A methionine with phenylalanines for neighbors marks this site on 50S ribosomal protein L23, a component of the large ribosomal subunit.

Target sequence: MNPYIIRKPVITEKSLLLAQTQNKYIFEVDKLANKDQIKDAIQEFFSVEVKNVNTIRRNRTTKRTGKKRTVTVVPQVKKAIVQLKEGHKIEMFDFNPNEGK

The starting design, an 84-residue minibinder that meets the site with two helices: GEEELEEEVERLLRQVRRQFRKTLRYFRRKREKFLRKMREAGESPEEIERVRRYFRRMVESWLEQIFEVAERRLRRILRRRRRQ

Every structure and binding verdict here is computed, and none is measured. Each design mutates the working design, the best so far, and is compared with it. Mutations carry forward only where stated. Residues belong to the binder unless assigned to the target.

## Design 1: Both helices

Do p.Gln19Thr, p.Tyr54Phe and p.Trp62Phe render the binder less effective?

Prediction: Yes, less effective. Thr19 in helix 1 loses glutamine's hydrogen bond to the target Met92 backbone. In helix 2, Phe54 cannot bond to target Ile6, and Phe62 no longer reaches target Phe46. Any of these losses could contribute.

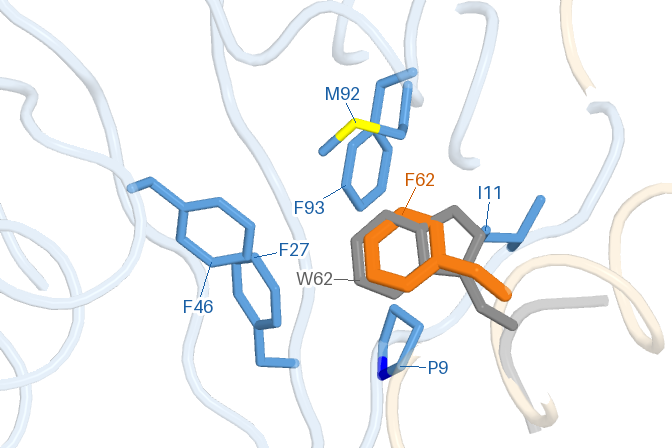
p.Trp62Phe, with the old side chain gray and the new one orange, among target Pro9, Phe46 and Met92 in blue. Here and below, any dashes link polar atoms that lie close in one sampled model; the text counts only contacts that most of the models share.

## Design 2: Helix 1 rings

I'm tempted to drop p.Tyr26Thr with p.Phe34Tyr. Would I miss a better binder?

Prediction: No, drop it; binding declines. Tyr26 lies against target Phe46 and Met92 and bonds to the target Phe45 backbone. Threonine trades all this for a hydrogen bond to target Glu91, probably a poor exchange. Residue 34 moves from target Pro3 to Met1.

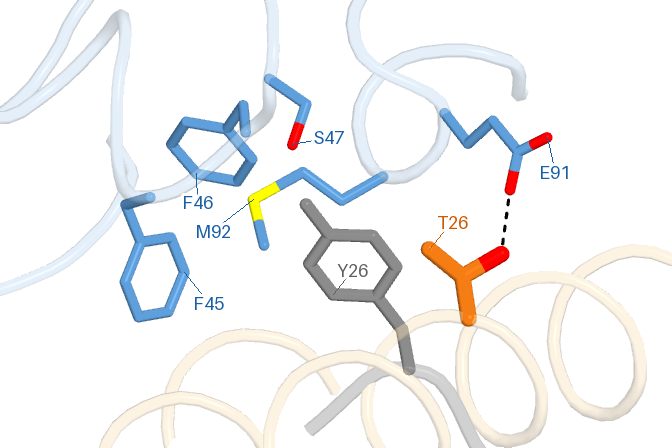
p.Tyr26Thr with target Phe45, Phe46, Glu91 and Met92.

## Design 3: Two polar residues

True or false: p.Gln19Thr with p.Arg73Met makes a weaker binder.

Prediction: True, weaker. Thr19 again misses the bond to target Met92, apparently being too short. Met73 in helix 2 still touches target Glu13 but gives up the salt bridge, along with a bond to the target Phe95 backbone. The two effects cannot be separated.

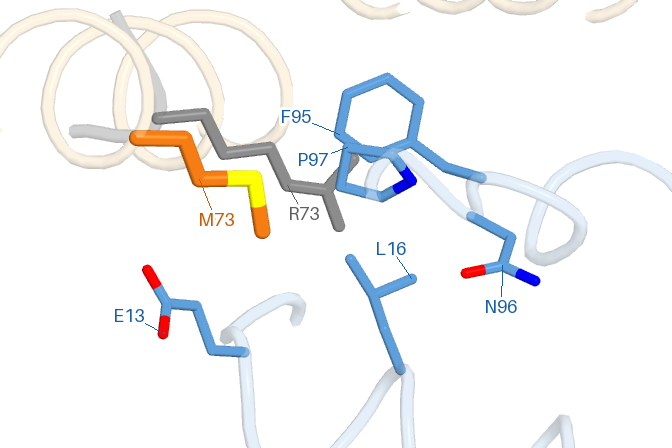
p.Arg73Met with target Glu13, Phe95 and Pro97.

## Design 4: Along helix 1

If p.Thr23Ile, p.Lys30Thr and p.Lys33Arg were made, would the binder be stronger or weaker?

Prediction: Stronger. Ile23 offers target Met92 a more hydrophobic partner. Residue 30 gives up its bond to the target Phe45 backbone, but Arg33 bonds to the backbone of both target Glu44 and Phe45, where Lys33 has no lasting contact. Lys37 also gains a salt bridge to target Glu44. No single mutation can take the credit, and all three enter the working design.

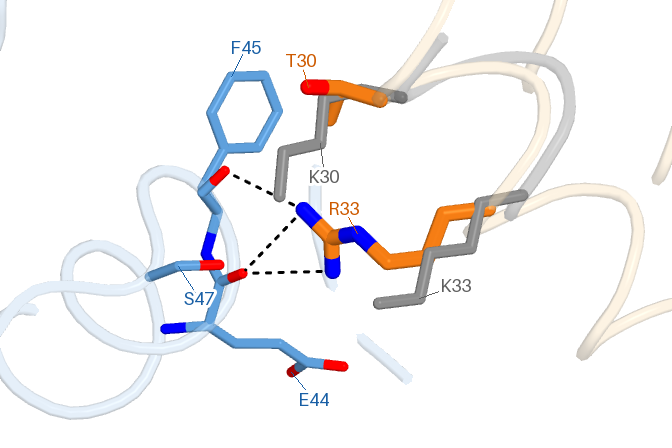
p.Lys30Thr and p.Lys33Arg with target Glu44, Phe45 and Ser47.

## Design 5: Three aromatic positions

Do p.Tyr26Ser, p.Tyr54Phe and p.Phe55Gln make this a weaker binder?

Prediction: Yes, weaker. Ser26 touches only target Met92, Phe54 loses backbone bonds to target Pro3 and Ile6, and Gln55 sets a polar amide against target Phe45. Losing the ring at 26 is a plausible cause, as in design 2.

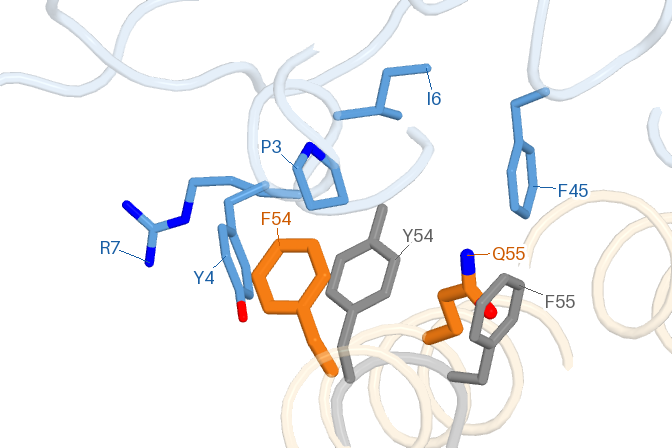
p.Tyr54Phe and p.Phe55Gln with target Pro3, Tyr4, Ile6 and Phe45.

## Design 6: Size and charge

Do p.Tyr26Trp, p.Thr30Ser and p.Ile66Lys render the binder less effective?

Prediction: Yes, far less. The binder cannot be placed reliably, so its new contacts are unknown. Ile66 in helix 2 rests against target Ile11 and Phe95, where burying a charge is probably costly. Tryptophan might also crowd tyrosine's place beside target Phe46 and Met92, while Ser30 offers target Phe45 less surface.

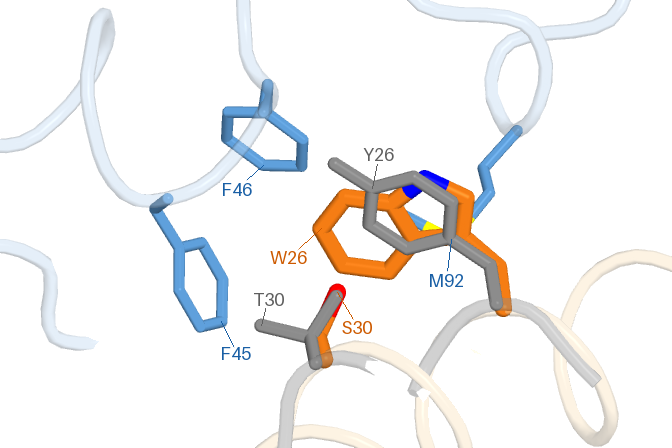
p.Tyr26Trp and p.Thr30Ser with target Phe45, Phe46 and Met92.

## Design 7: Helix 2 rings

Would skipping p.Trp62Phe with p.Arg73Tyr mean missing a better binder?

Prediction: No, it binds about the same. Phe62 loses target Phe27 and a backbone bond but still touches target Pro9, Ile11, Phe46, Met92 and Phe93, suggesting that a smaller aromatic can serve. Tyr73 exchanges the salt bridge to target Glu13 for a hydrogen bond to target Asn98.

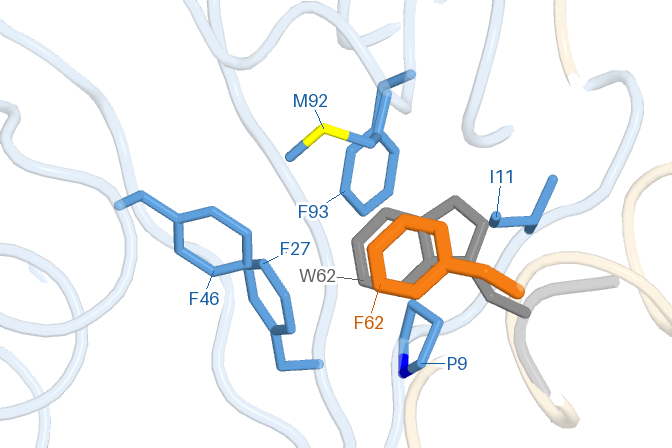
p.Trp62Phe with target Pro9, Phe27, Phe46 and Met92.

## Design 8: Like for like

True or false: p.Lys22Arg with p.Trp62Phe weakens the binder.

Prediction: False; binding barely shifts. Phe62 sits as in design 7. Arg22 in helix 1 adds backbone bonds to target Glu91 and Asp94 and a salt bridge to the latter. These bring no net gain, perhaps because water competes for the same groups.

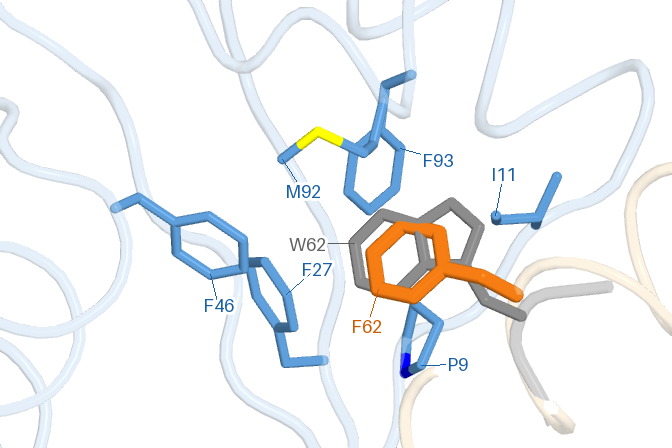
p.Trp62Phe with target Ile11, Phe46, Met92 and Phe93.

## Design 9: Helix 2 charges

With p.Ser61Asp and p.Arg76Gln, would you call the binder stronger or weaker?

Prediction: Weaker. Asp61 meets target Lys8 more fully than serine does, but forms no salt bridge, and Gln76 loses the one to target Glu13. That lost charge pair is a likely cause, though it is not tested alone.

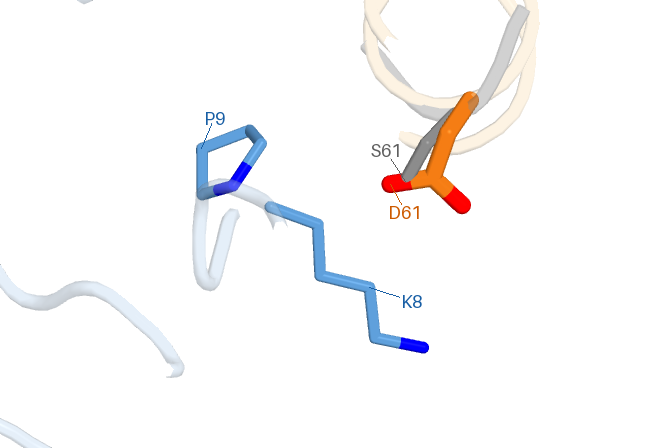
p.Ser61Asp with target Lys8 and Pro9.

## Design 10: Nonpolar replacements

Do p.Phe34Met, p.Phe55Met and p.Arg73Ile make a weaker binder?

Prediction: Yes, weaker. Met34 keeps target Met1 and Phe45 but loses target Pro3 and Glu44. Met55 still touches target Phe45, and Ile73 cannot pair with target Glu13. Flexible methionines may cover the patch around target Phe45 less well than flat rings.

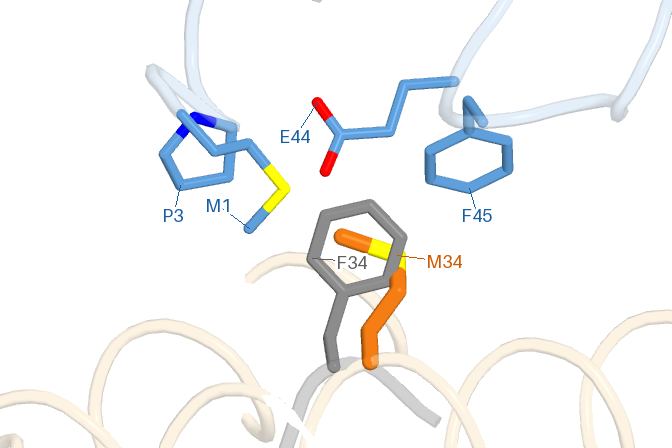
p.Phe34Met with target Met1, Pro3, Glu44 and Phe45.

## Design 11: A ring and two charge reversals

Do p.Phe27Trp, p.Arg33Asp and p.Glu47Lys render the binder less effective?

Prediction: No; about equally effective. Asp33 loses the backbone bonds to target Glu44 and Phe45, and Lys47 in helix 2 loses a bond to target Tyr4. Trp27 in helix 1 adds contact with target Phe46. Either that compensates, or the lost bonds matter little.

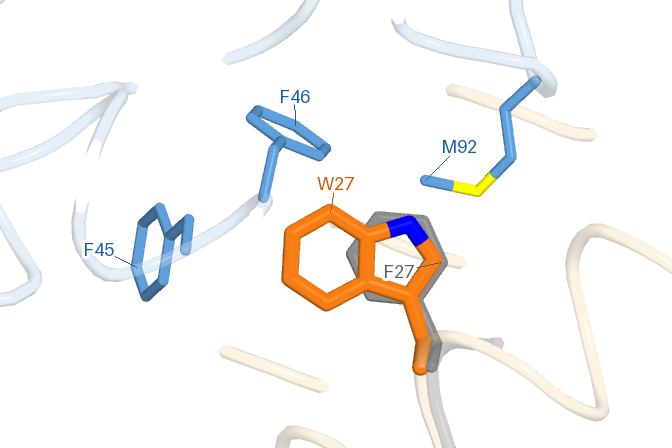
p.Phe27Trp with target Phe45, Phe46 and Met92.

## Design 12: Across helix 1

I'm inclined to drop the design with p.Glu8Ser, p.Gln19Ile and p.Lys37Pro. Would I lose a better binder?

Prediction: No, drop it; binding declines sharply. Ile19 touches target Met92 but cannot bond to its backbone. Pro37 loses target Met1 and the salt bridge to target Glu44. Proline may also distort the helix, which would fit Tyr26 and Arg33 both losing bonds to target Phe45. Residue 8 has no lasting contact either way.

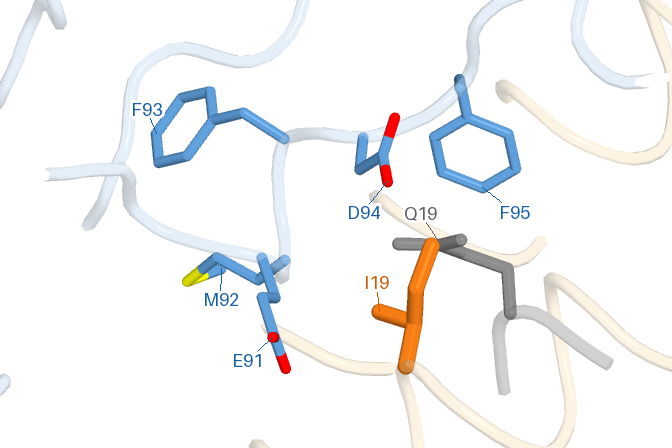
p.Gln19Ile with target Met92, Asp94 and Phe95.

## Design 13: Hydroxyls on helix 2

True or false: p.Met58Ser, p.Ile66Thr and p.Arg80Thr make a weaker binder.

Prediction: True, much weaker. Residue 58 loses target Ile6 and Lys8, residue 66 loses target Ile11 and Phe95, and the binder shifts on the site. Residue 80 has no lasting contact before or after, so the lost hydrophobic packing is the likelier cause.

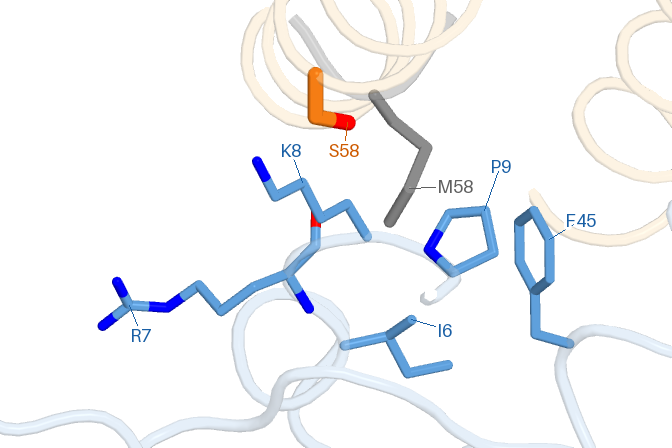
p.Met58Ser with target Ile6, Arg7 and Lys8.

## Design 14: One smaller, one larger

If p.Gln15Ala and p.Val51Ile were made, would the result be stronger or weaker?

Prediction: Stronger. Gln15 in helix 1 only grazes the target in the working design, whereas alanine settles against target Pro97. Ile51 in helix 2 keeps its contact with target Tyr4 and adds a hydrogen bond to it through the binder's backbone. A closer fit at either spot could explain the gain. Both mutations join the working design.

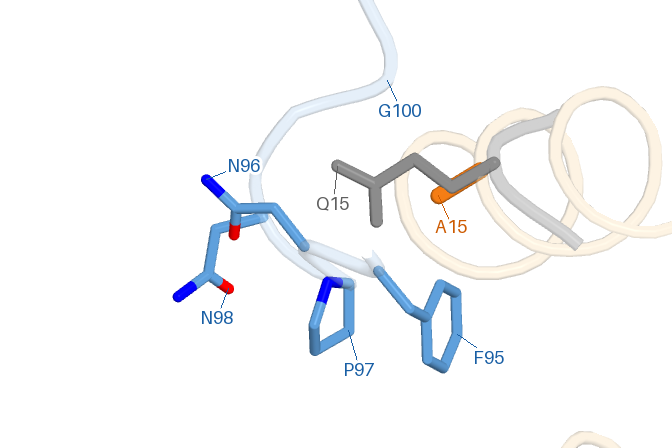
p.Gln15Ala with target Phe95, Pro97 and Asn98.

## Design 15: Scattered positions

Do p.Glu2Arg, p.Tyr54Phe and p.Arg73Met make this a weaker binder?

Prediction: No, binding is essentially unchanged. Phe54 loses two backbone bonds yet stays against target Pro3, Tyr4 and Phe45. Met73 trades a bond to target Asn98 for contact with target Glu13 and Phe95, and residue 2 stays off the interface. This tolerance points toward p.Gln19Thr as the liability in designs 1 and 3, although the background differs.

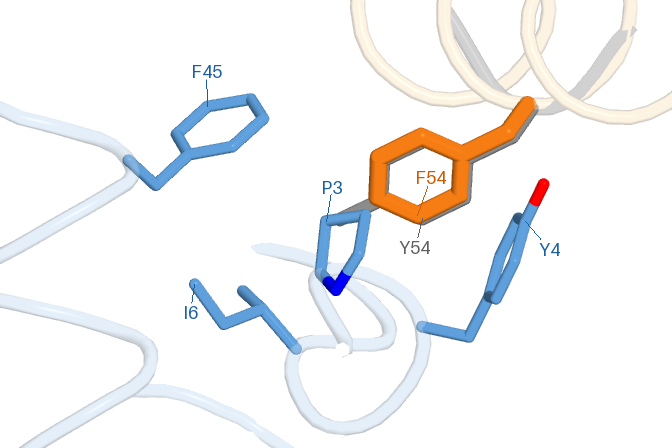
p.Tyr54Phe with target Pro3, Tyr4, Ile6 and Phe45.

## Design 16: Moving a hydroxyl

Do p.Phe34Tyr and p.Tyr54Phe render the binder less effective?

Prediction: No; about as effective. Both rings keep their packing partners, including target Pro3 and Phe45, so the lost hydrogen bonds at 54 again seem dispensable. Tolerance of Tyr34 also suggests that p.Tyr26Thr drives the decline in design 2.

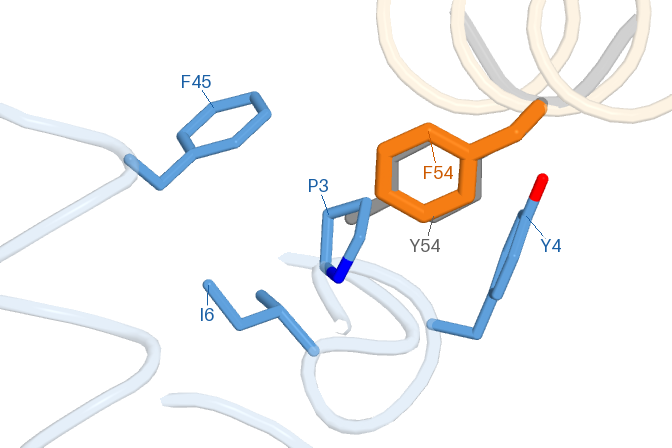
p.Tyr54Phe beside target Pro3, Tyr4, Ile6 and Phe45.

## Design 17: Polar to nonpolar

Would leaving out p.Arg18Ala with p.Gln65Met mean missing a better binder?

Prediction: No, leave it out; binding declines. Gln65 in helix 2 bonds to the backbone of target Pro9 and Ile11, a job suited to an amide that both donates and accepts. Methionine touches more of that stretch but makes neither bond. Ala18 in helix 1 loses a backbone bond to target Glu99, so either mutation could be responsible.

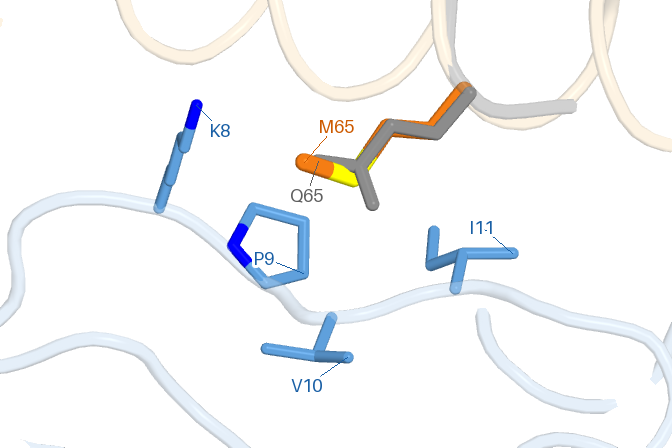
p.Gln65Met with target Lys8, Pro9, Val10 and Ile11.

## Design 18: One aromatic in, one out

Given p.Lys22Tyr, p.Trp62Met and p.Arg73Ile, would you expect a stronger or weaker binder?

Prediction: Weaker. Met62 loses target Phe27, Phe46 and Phe93 and the bond to target Met92. Since phenylalanine can serve here, the pocket seems to favor a ring. Other changes may contribute: Tyr22 bonds to target Glu91 instead of Asp94, and Ile73 loses the bond to target Asn98.

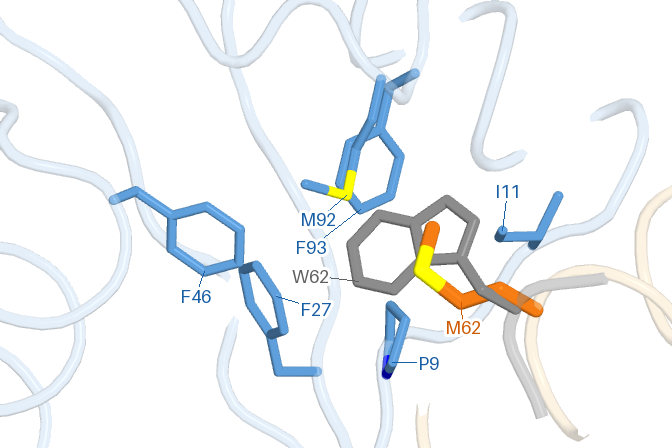
p.Trp62Met with target Phe27, Phe46, Met92 and Phe93.

## Design 19: Charge, size and polarity

Do p.Lys22Glu, p.Ile23Val and p.Gln65Met make a weaker binder?

Prediction: Yes, far weaker. Met65 again lacks the backbone bonds to target Pro9 and Ile11. Glu22 loses the bond to target Asp94 and may be repelled by that acidic stretch, while Val23 still touches target Met92 with a smaller side chain. These helix 1 changes may explain the steeper fall than in design 17.

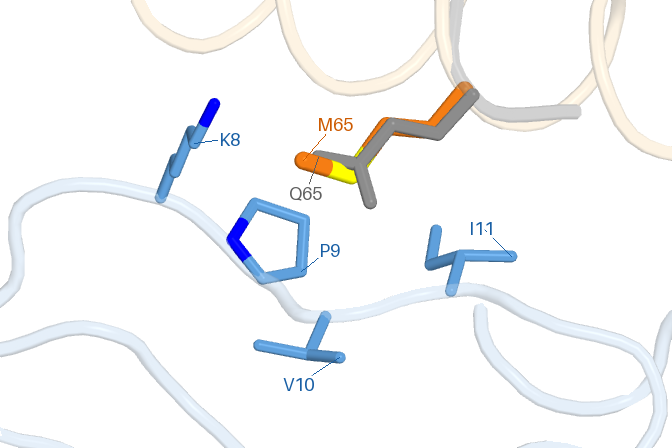
p.Gln65Met beside target Lys8, Pro9, Val10 and Ile11.

## What this target wants

The best design overall by prediction is design 14, which carries p.Gln15Ala, p.Thr23Ile, p.Lys30Thr, p.Lys33Arg and p.Val51Ile.

Final sequence: GEEELEEEVERLLRAVRRQFRKILRYFRRTRERFLRKMREAGESPEEIERIRRYFRRMVESWLEQIFEVAERRLRRILRRRRRQ

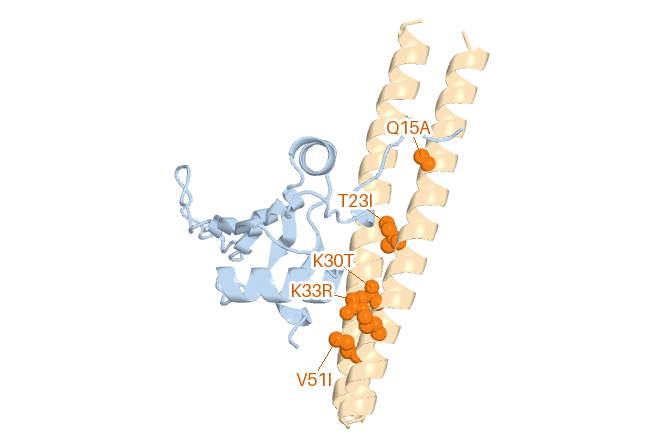
The final complex, with the target pale blue, the binder pale orange and side chains that differ from the start as orange spheres.

The predictions favor a hydrophobic face spanning both helices, although grouped mutations make each position's role an inference. That face has tryptophan or phenylalanine at 62 and tyrosine at 26, both beside target Phe46 and Met92, with aromatic rings at 27, 34, 54 and 55 around target Phe45. Met58 covers target Ile6, and Ile66 meets target Ile11 and Phe95. The favored combinations also put a small alanine at 15 and isoleucines at 23 and 51.

Around this face, the predictions favor glutamines at 19 and 65 to bond to the target backbone, a positive residue at 22 near target Glu91 and Asp94, and Arg76 opposite target Glu13. The Tyr54 hydroxyl and the arginines at 33 and 73 appear more negotiable. The changes to avoid are small or charged replacements in the hydrophobic face, especially at 26, 58 and 66, loss of the ring at 62 or of either glutamine amide, an acid at 22, and proline within helix 1.